# A nanobody against a Eubacteriales nucleotidyl transferase domain protein

The target is a polymerase nucleotidyl transferase domain-containing protein from Eubacteriales, and the binder is a nanobody (VHH).

Target sequence: MPQTSNRVNEIVRQYLSALSQNGVPIQAAYLFGSQAKGTAGPYSDIDLIVISKAFKDMPQWRRWEILGDALAEVMEPIEVRGYTPEEIDQAQKQRAGFLYEILSGPETVEYRL

Starting binder: QVQLQESGGGLVAAGGSLRLSCAASGNTFGISVMGWYRQAPGKERELVASIAYSGRTYYADSVKGRFTISRDNAKNTVYLAMASLKPEDTAVYYCAALVFFFSPDDDFPGKPVAYWGQGTQVTVSS

Here is the predicted structure of the unmutated complex.
């Protein structure tokens, strides 16, 4: 199993805590990409998916605003995307596409607060 | 494609005040968060304060109550008002910005890109 650095884990947990403090309950989060695979160089990006019921009936631009605002807590260039639990369930049922590949990936790292 | 210009550093006696400024230029659309890091000799760089476009702020515990960050979104400028300065505040202070590059054809803004200033020295004499 690829290993995620302690630095990256601390950044992700701090970011998720900031979201929670801003009223975005975290059902789950997933780290993927080079950081999850252990192939990251020292300046590689952090790729994150956040699952929250708070995104229900929320357009993508509003989700981006909320997710970006919380970056003030860590000031790290996190590529973060937000989904509802229902959107995750739909992707699981379809067994295809971006979300499904991330959720089923053996190197994908799950976070819970 | 974004340049950050810092100013306002210098030498000040303990208990004194300084105000740092950082102006962003270039493709400044999409600046989301601006902030200040500092690095003292032999220490790792640490986040001091940051402010989101929305006005939400963050402060390191070591500076809460003494430092105030603010921004002028029309000028793309961030300010750090530093009061009650202590010798341990001595460091090179770096301005930083996180910038989203949004395309109308994208469902997501993509990865934010971090930009850094050249740093300005703050020295607090005991």
């Amino acid at each position: 199993m690829p290993q995620t650095s302690n630095r990256v884990n601390e950044i992700v947990r701090q970011y998720l805590s900031a979201l929670s403090q801003n009223g975005v309950p975290i059902q789950a989060a997933y780290l993927f990409g080079s950081q999850a695979k252990g192939t990251a160089g020292p300046y590689s990006d952090i790729d994150l998916i956040v699952i929250s019921k708070a995104f229900k009936d929320m357009p993508q631009w509003r989700r981006w605003e909320i997710l970006g605002d919380a970056l003030a807590e860590v000031m790290e260039p996190i590529e973060v995307r937000g989904y509802t639990p229902e959107e995750i369930d739909q992707a699981q049922k379809q067994r295809a596409g971006f979300l499904y590949e991330i959720l089923s990936g053996p190197e994908t790292v799950e976070y819970r607060l | 494609q974004v340049q950050l210009q810092e100013s306002g550093g210098g030498l000040v006696a303990a208990g004194g005040s300084l105000r740092l400024s950082c102006a962003a230029s270039g493709n400044t659309f999409g600046i989301s968060v601006m902030g200040w890091y500092r690095q003292a000799p032999g220490k790792e760089r640490e986040l001091v304060a940051s402010i989101a476009y929305s006005g939400r702020t963050y402060y390191a515990d070591s500076v809460k109550g003494r430092f105030t960050i603010s921004r002028d979104n029309a000028k793309n400028t961030v300010y750090l008002a530093m009061a009650s300065l202590k010798p341990e505040d001595t460091a090179v202070y770096y301005c930083a910005a996180l910038v989203f590059f949004f395309s109308p054809d994208d469902d997501f803004p993509g990865k934010p890109v971090a930009y850094w200033g050249q740093g300005t020295q703050v020295t607090v004499s005991s």

Structures and outcomes alike come from computation, and none is measured by experiment. Numbering runs sequentially along each chain and follows no antibody scheme. Every change is in the binder.

The site covers a helical stretch of the target from Q60 to V74, a loop of M75, E76 and P77, and the strand from I78 to G82. At the start, binder V33, Y37, L47, S50 and L98 surround target M75. CDR2 faces the target's acidic D69 and E73, while CDR3 reaches across to target W64 and the strand. This design is the first running best.

## Around target A72 and M75

Round 1. L98Y/G110A, binder against the target: a large predicted regression from the running best. Binder L98 in CDR3 rests against target L71, M75, E76 and P77, while G110 only grazes target E79. The variant cannot be placed reliably on the target. A rigid ring may crowd the site, or the loop may need glycine's flexibility, and the pair does not separate these possibilities.

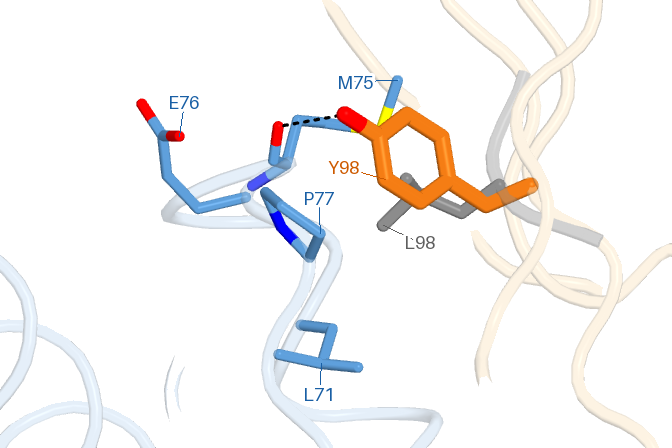
L98Y beside target L71, M75, E76 and P77, with the old side chain in gray, the new one in orange and target residues in blue. Throughout, dashed lines are the polar contacts of just the one model drawn; some don't hold up in repeat predictions, and the text doesn't count them.

Round 2. The M34I change seems to do next to nothing for predicted binding. Either side chain at this CDR1 position makes only marginal contact with target M75. The salt bridge from binder R56 to target E73 disappears at no evident cost. The running best keeps M34.

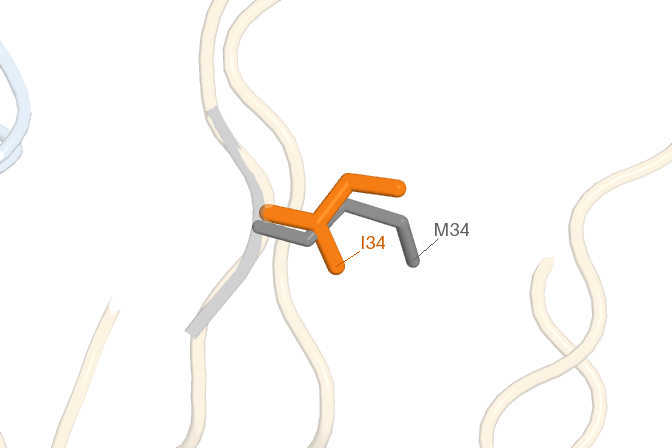
M34I, with no target residue near enough to be drawn.

Round 3. Swapping in S50Y/P109I is expected to leave a much weaker binder. Binder S50 in CDR2 hydrogen-bonds to the backbone of target A72 and lies against A72 and M75, and binder P109 in CDR3 leans on target W64. No dependable binding geometry emerges for the variant. Tyrosine retains a hydroxyl but holds it much farther out than serine does, although either change could be responsible.

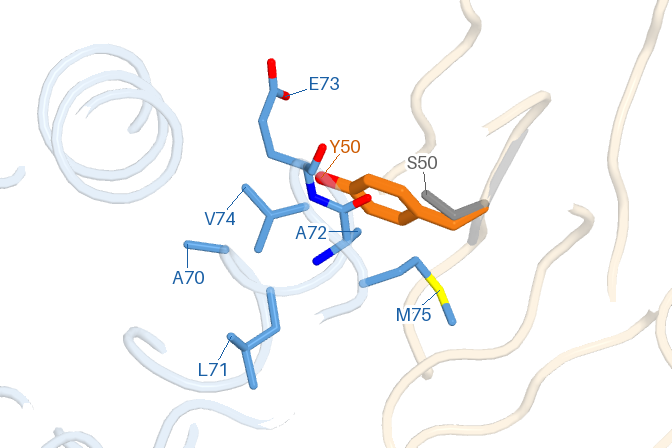
S50Y, overlaid on the earlier design's pose, beside target A70 through M75.

Round 4. Should L98W be made, recognition of the target is predicted to deteriorate sharply. Leucine's fit against target L71 and the adjoining loop gives way to an uncertain placement of the whole binder. This time the change stands alone, and it suggests that position 98 has no room for a broad aromatic side chain.

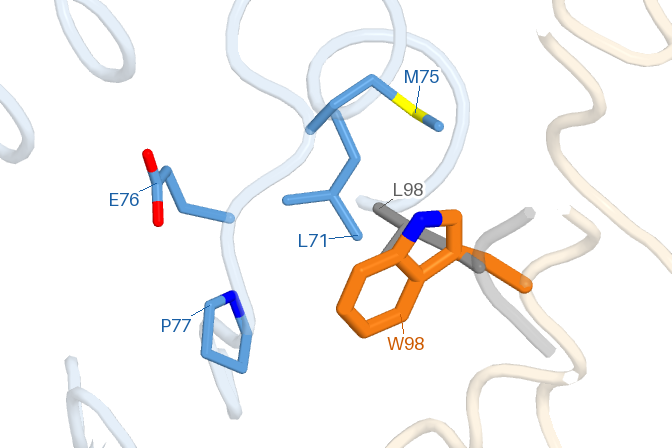
L98W next to target L71, M75, E76 and P77.

Round 5. S50M, binder against the target: a steep computed regression from the running best. Methionine lacks the hydroxyl that serine offers to the backbone of target A72, and the complex no longer settles into a trustworthy arrangement. A hydrophobic side chain might seem suited to target M75, but the gap here is probably too narrow for one this long.

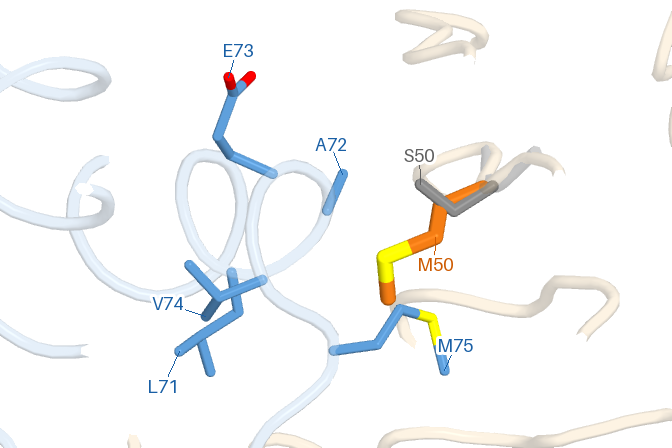
S50M, laid onto the earlier pose, with target L71 through M75.

Round 6. The S50L/P112G change seems to hurt predicted binding badly. It removes both the serine hydrogen bond to target A72 and the CDR3 proline ring that sits against target P77 and I78. The variant's position is too uncertain for new contacts to be read. Leucine may crowd the helix and glycine may loosen the loop. The starting design remains the running best.

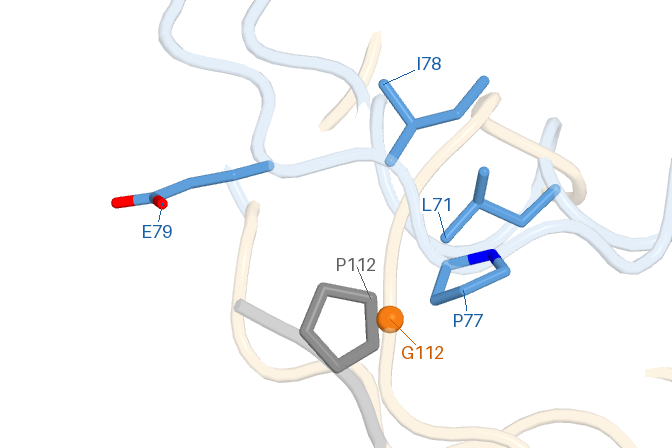
P112G, superposed on the earlier pose, near target L71, P77, I78 and E79.

## Along the target helix and strand

Round 7. Swapping in V33I/P112V is predicted to give a stronger binder. In CDR1, I33 meets the same target residues as valine, L71, A72 and M75, with an extra carbon to fill the space. Binder V112 lies against target P77 and E79 and gains a backbone hydrogen bond to E79. Unlike proline, valine has a backbone NH and favors an extended conformation, which may help it pair with the target strand. Nearby, binder A114 comes onto target P77, and K111 sits less closely against target D45. Neither change is isolated here, and both enter the running best.

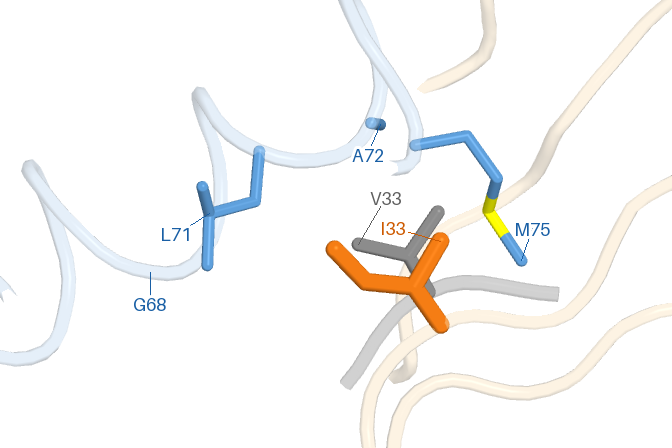
V33I among target G68, L71, A72 and M75.

Round 8. Should K111E be made, modelled recognition of the target continues essentially unaltered. Binder K111 in CDR3 forms salt bridges with target D45 and E79, whereas glutamate hardly reaches either. That a charge reversal costs so little suggests these bridges add little, perhaps because water competes well for the charges. K111 stays.

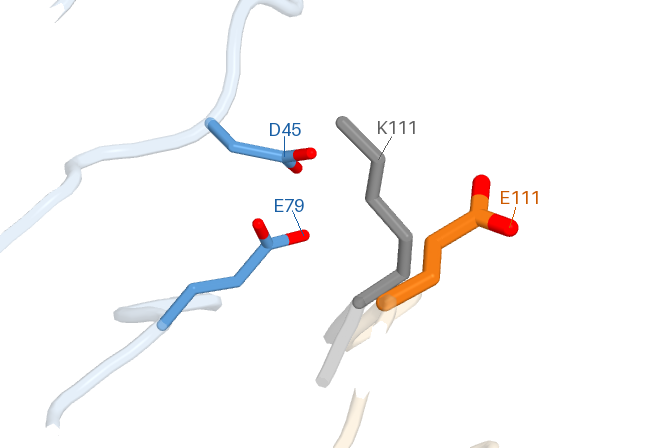
K111E with target D45 and E79.

Round 9. A52L/A114L, binder against the target: a predicted improvement on the running best. In CDR2, A52 only brushes target D69 and A72, and leucine reaches far enough to rest on both. At the end of CDR3, L114 keeps the contact with target P77 using a larger nonpolar surface. Binder D107 also meets target Q60, while S54 loses its hydrogen bond to target D69 and R56 leaves target D69 and A70. The added packing plausibly outweighs those losses, though each leucine's share is unknown. Both are carried forward.

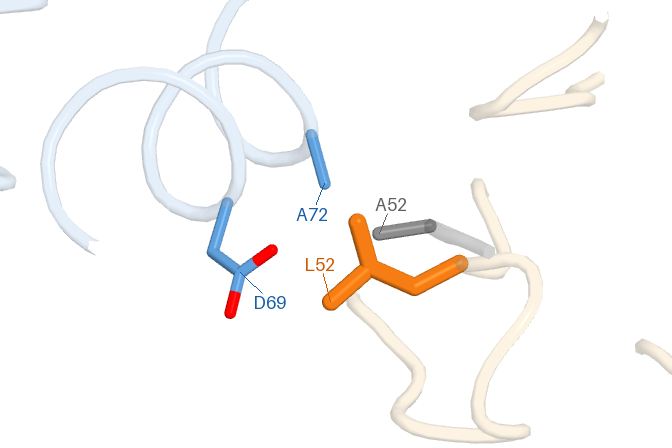
A52L facing target D69 and A72.

Round 10. The V112T/L114Y change seems to do serious harm to computed binding. Binder V112 lies along target P77, I78 and E79, but T112 only skims target W64, I78 and E79, and the backbone hydrogen bond is gone. Y114 still meets target P77. Other CDR3 contacts shift: D107 trades target Q60 and W61 for a backbone hydrogen bond to target Y83, and F108 leaves target W64. Threonine has valine's shape but is polar, so it may sit poorly on the strand, although the tyrosine could also contribute.

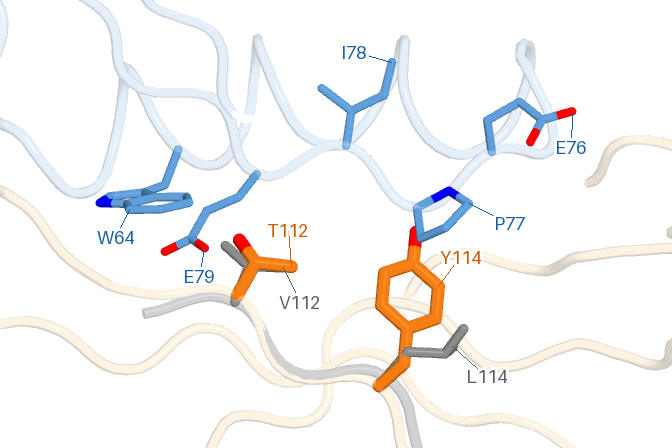
V112T/L114Y, with the old binder laid onto the new pose, beside target W64 and E76 through E79.

Round 11. Swapping in L114D is expected to leave a far weaker binder. Aspartate still touches target P77, while binder L98 gains contact with target E76 and S50 loses its snug fit against target A72. These modest shifts hardly explain so large a loss. A likely cause is the cost of holding a carboxylate against a nonpolar proline ring, on an already acidic part of the target.

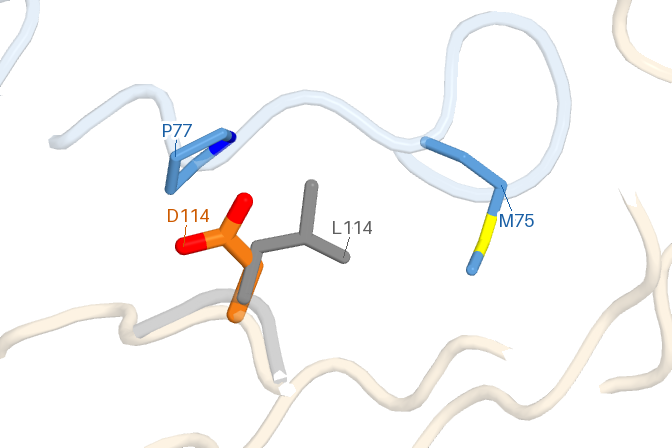
L114D beside target M75 and P77.

## The hydrophobic patch at target L71 and M75

Round 12. Should I33M/M34F be made, predicted recognition deteriorates severely. Binder M33 touches target L71, A72 and M75 as isoleucine does, and position 34 remains at the fringe of target M75. The contacts do not account for the result. Flexible methionine may fit less well, or phenylalanine may disturb the nanobody's own core.

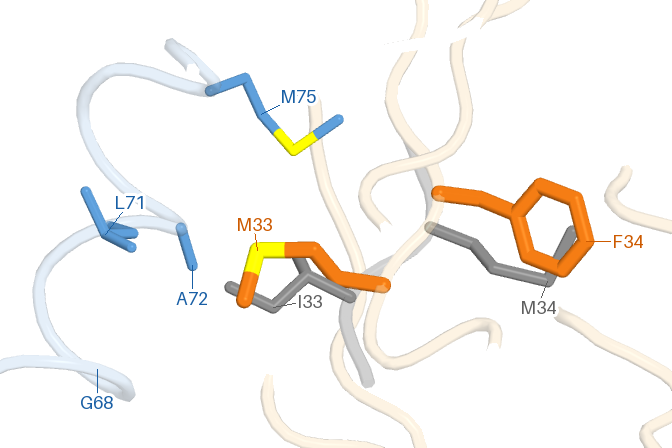
I33M/M34F with target G68, L71, A72 and M75.

Round 13. L98F, binder against the target: a large modelled regression from the running best. Here L98 rests on target M75 and P77, whereas phenylalanine meets target L71, M75 and E76. Binder Y58 gains contact with target A72, but V112 comes away from target P77 and I78, and F108 from target W64. The ring appears to make room for itself at the expense of the rest of CDR3, which is consistent with the tyrosine and tryptophan variants.

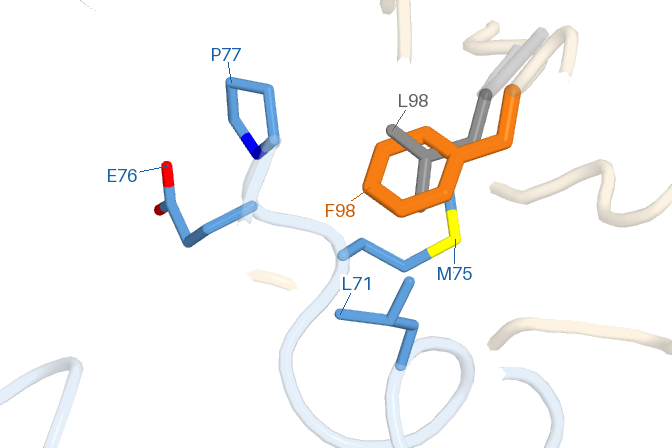
L98F among target L71, M75, E76 and P77.

Round 14. The G35T/S50R change seems to hurt predicted binding greatly. In CDR1, G35 just reaches target M75, and threonine finds no consistent partner. Binder R50 gives up serine's contacts with target A72 and M75 and forms salt bridges to target E65 and D69, with the nanobody docked differently. The new charge pairs apparently do not make up for the arrangement they replace.

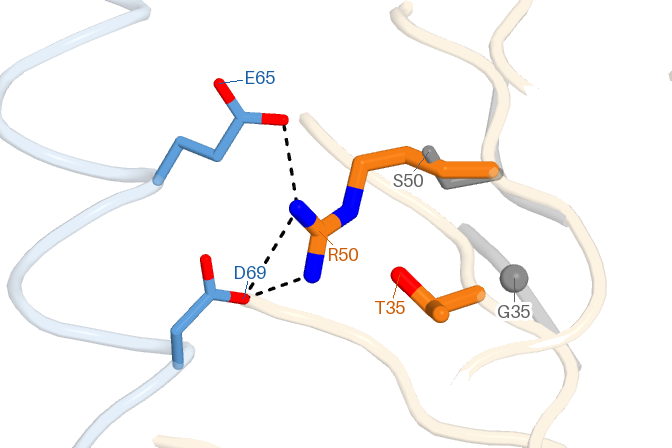
G35T/S50R, with the old binder overlaid on the new pose, near target E65 and D69.

## Target W64, R81 and the helix face

Round 15. Swapping in F108K/P109D is predicted to leave a weaker binder. Binder F108 lies against target W64 and R81, and P109 also covers W64. Afterwards K108 has no stable contact, and D109 forms a salt bridge with target R81. Binder D107 loses target Q60 and W61, while V112 exchanges target I78 for W64. The salt bridge seems a poor return for taking both rings off the tryptophan.

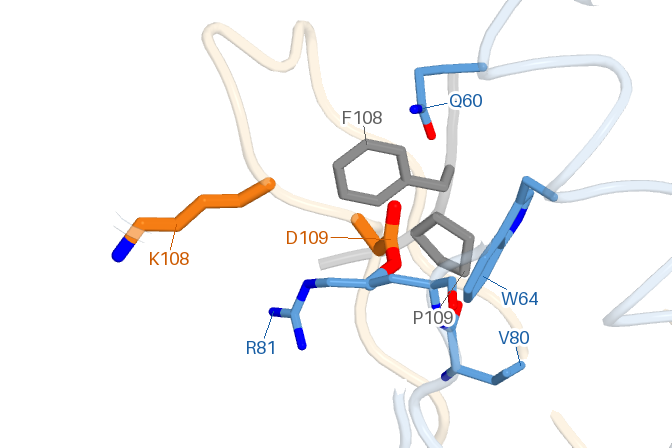
F108K/P109D, with the old binder superposed on the new pose, beside target Q60, W64, V80 and R81.

Round 16. Should I33F be made, recognition of the target is expected to deteriorate drastically. Isoleucine nestles against target L71, A72 and M75, but with phenylalanine no credible placement is found. The ring is probably too bulky for this spot on the helix.

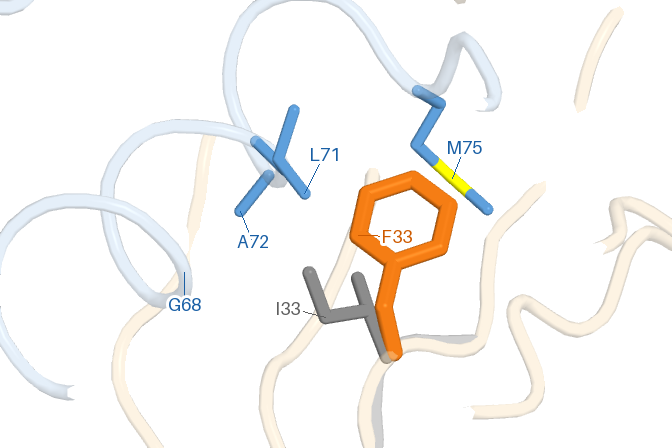
I33F, laid onto the earlier pose, with target G68, L71, A72 and M75.

Round 17. I33V, binder against the target: a predicted regression from the running best. Valine keeps target A72 and M75 but in this background no longer reaches L71, and binder S50 sits less closely against target A72. This reversal isolates one of the changes from round 7, and it supports a real contribution from isoleucine's extra carbon. I33 stays.

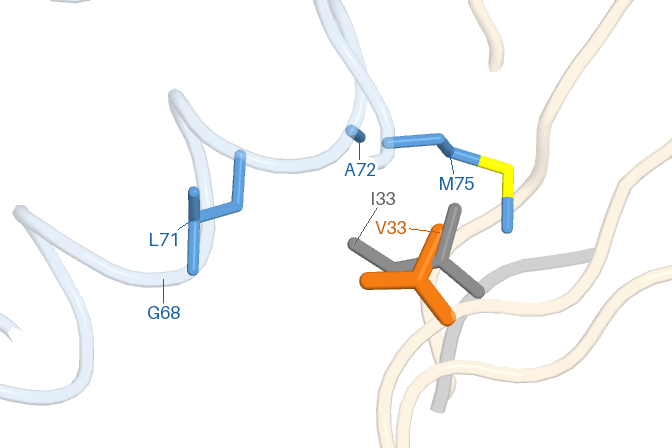
I33V beside target G68, L71, A72 and M75.

Round 18. The F108Y change seems to help predicted binding. Tyrosine preserves the ring's contacts with target W64 and R81, extends them to target Q60 and V80, and hydrogen-bonds to Q60 and the backbone of target G82. Binder D106 also gains a salt bridge with target R81. The hydroxyl appears to find polar partners at the edge of a surface the ring already fits. Y108 joins the running best.

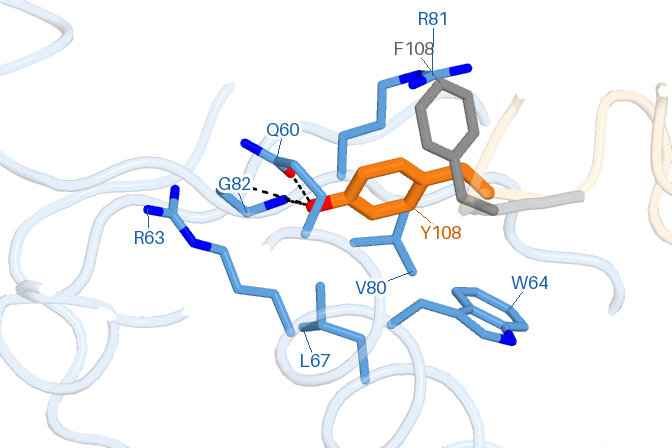
F108Y among target Q60, W64, V80, R81 and G82.

Round 19. Swapping in S50R is expected to leave a much weaker binder. Serine's hydrogen bond to target A72 and its contact with target M75 give way to a complex with no well-defined geometry. Arginine is thus damaging even without G35T, probably because, like the other replacements tried here, it is too large.

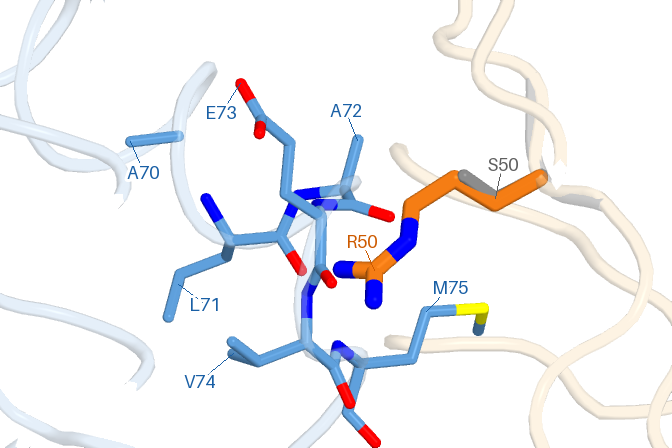
S50R, overlaid on the earlier pose, beside target A70 through M75.

## The whole interface

The best design overall comes from round 18 and carries V33I/A52L/F108Y/P112V/A114L. It is predicted to bind far better than the start, and its interface is modelled with confidence.

Final binder: QVQLQESGGGLVAAGGSLRLSCAASGNTFGISIMGWYRQAPGKERELVASILYSGRTYYADSVKGRFTISRDNAKNTVYLAMASLKPEDTAVYYCAALVFFFSPDDDYPGKVVLYWGQGTQVTVSS

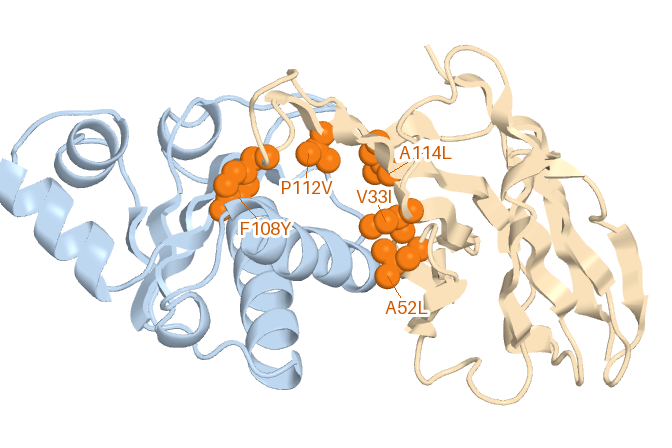
The whole final complex, with the target in pale blue, the binder in pale orange and the side chains that differ from the start as orange spheres.

The predictions favor a closely fitted hydrophobic center around target L71, A72 and M75. Binder position 33 does best with isoleucine, since valine falls short and phenylalanine seems too big. Position 98 favors leucine over aromatic rings. Position 50 favors a small serine that hydrogen-bonds to the target backbone, although size and hydrogen bonding are never tested separately. Framework residues Y37 and L47, which are not varied, complete this center.

Around it, the predictions favor nonpolar side chains that reach the target: binder L52 on the helix, L114 on target P77, and V112 along the strand with a backbone hydrogen bond to target E79. Each arrives as part of a pair, so its individual benefit is less certain. At binder position 108, tyrosine is favored on its own evidence, with a ring against target W64 and R81 and a hydroxyl for target Q60 and G82.

The changes to avoid are bulk at binder position 50, aromatic rings at 33 and 98, a negative charge at 114, and charges in place of the rings at 108 and 109. Salt bridges are a poor guide here, as some vanish without cost and others appear in weaker predicted binders. The predictions favor side chains sized to the available space, with hydrogen bonds added where they preserve that fit.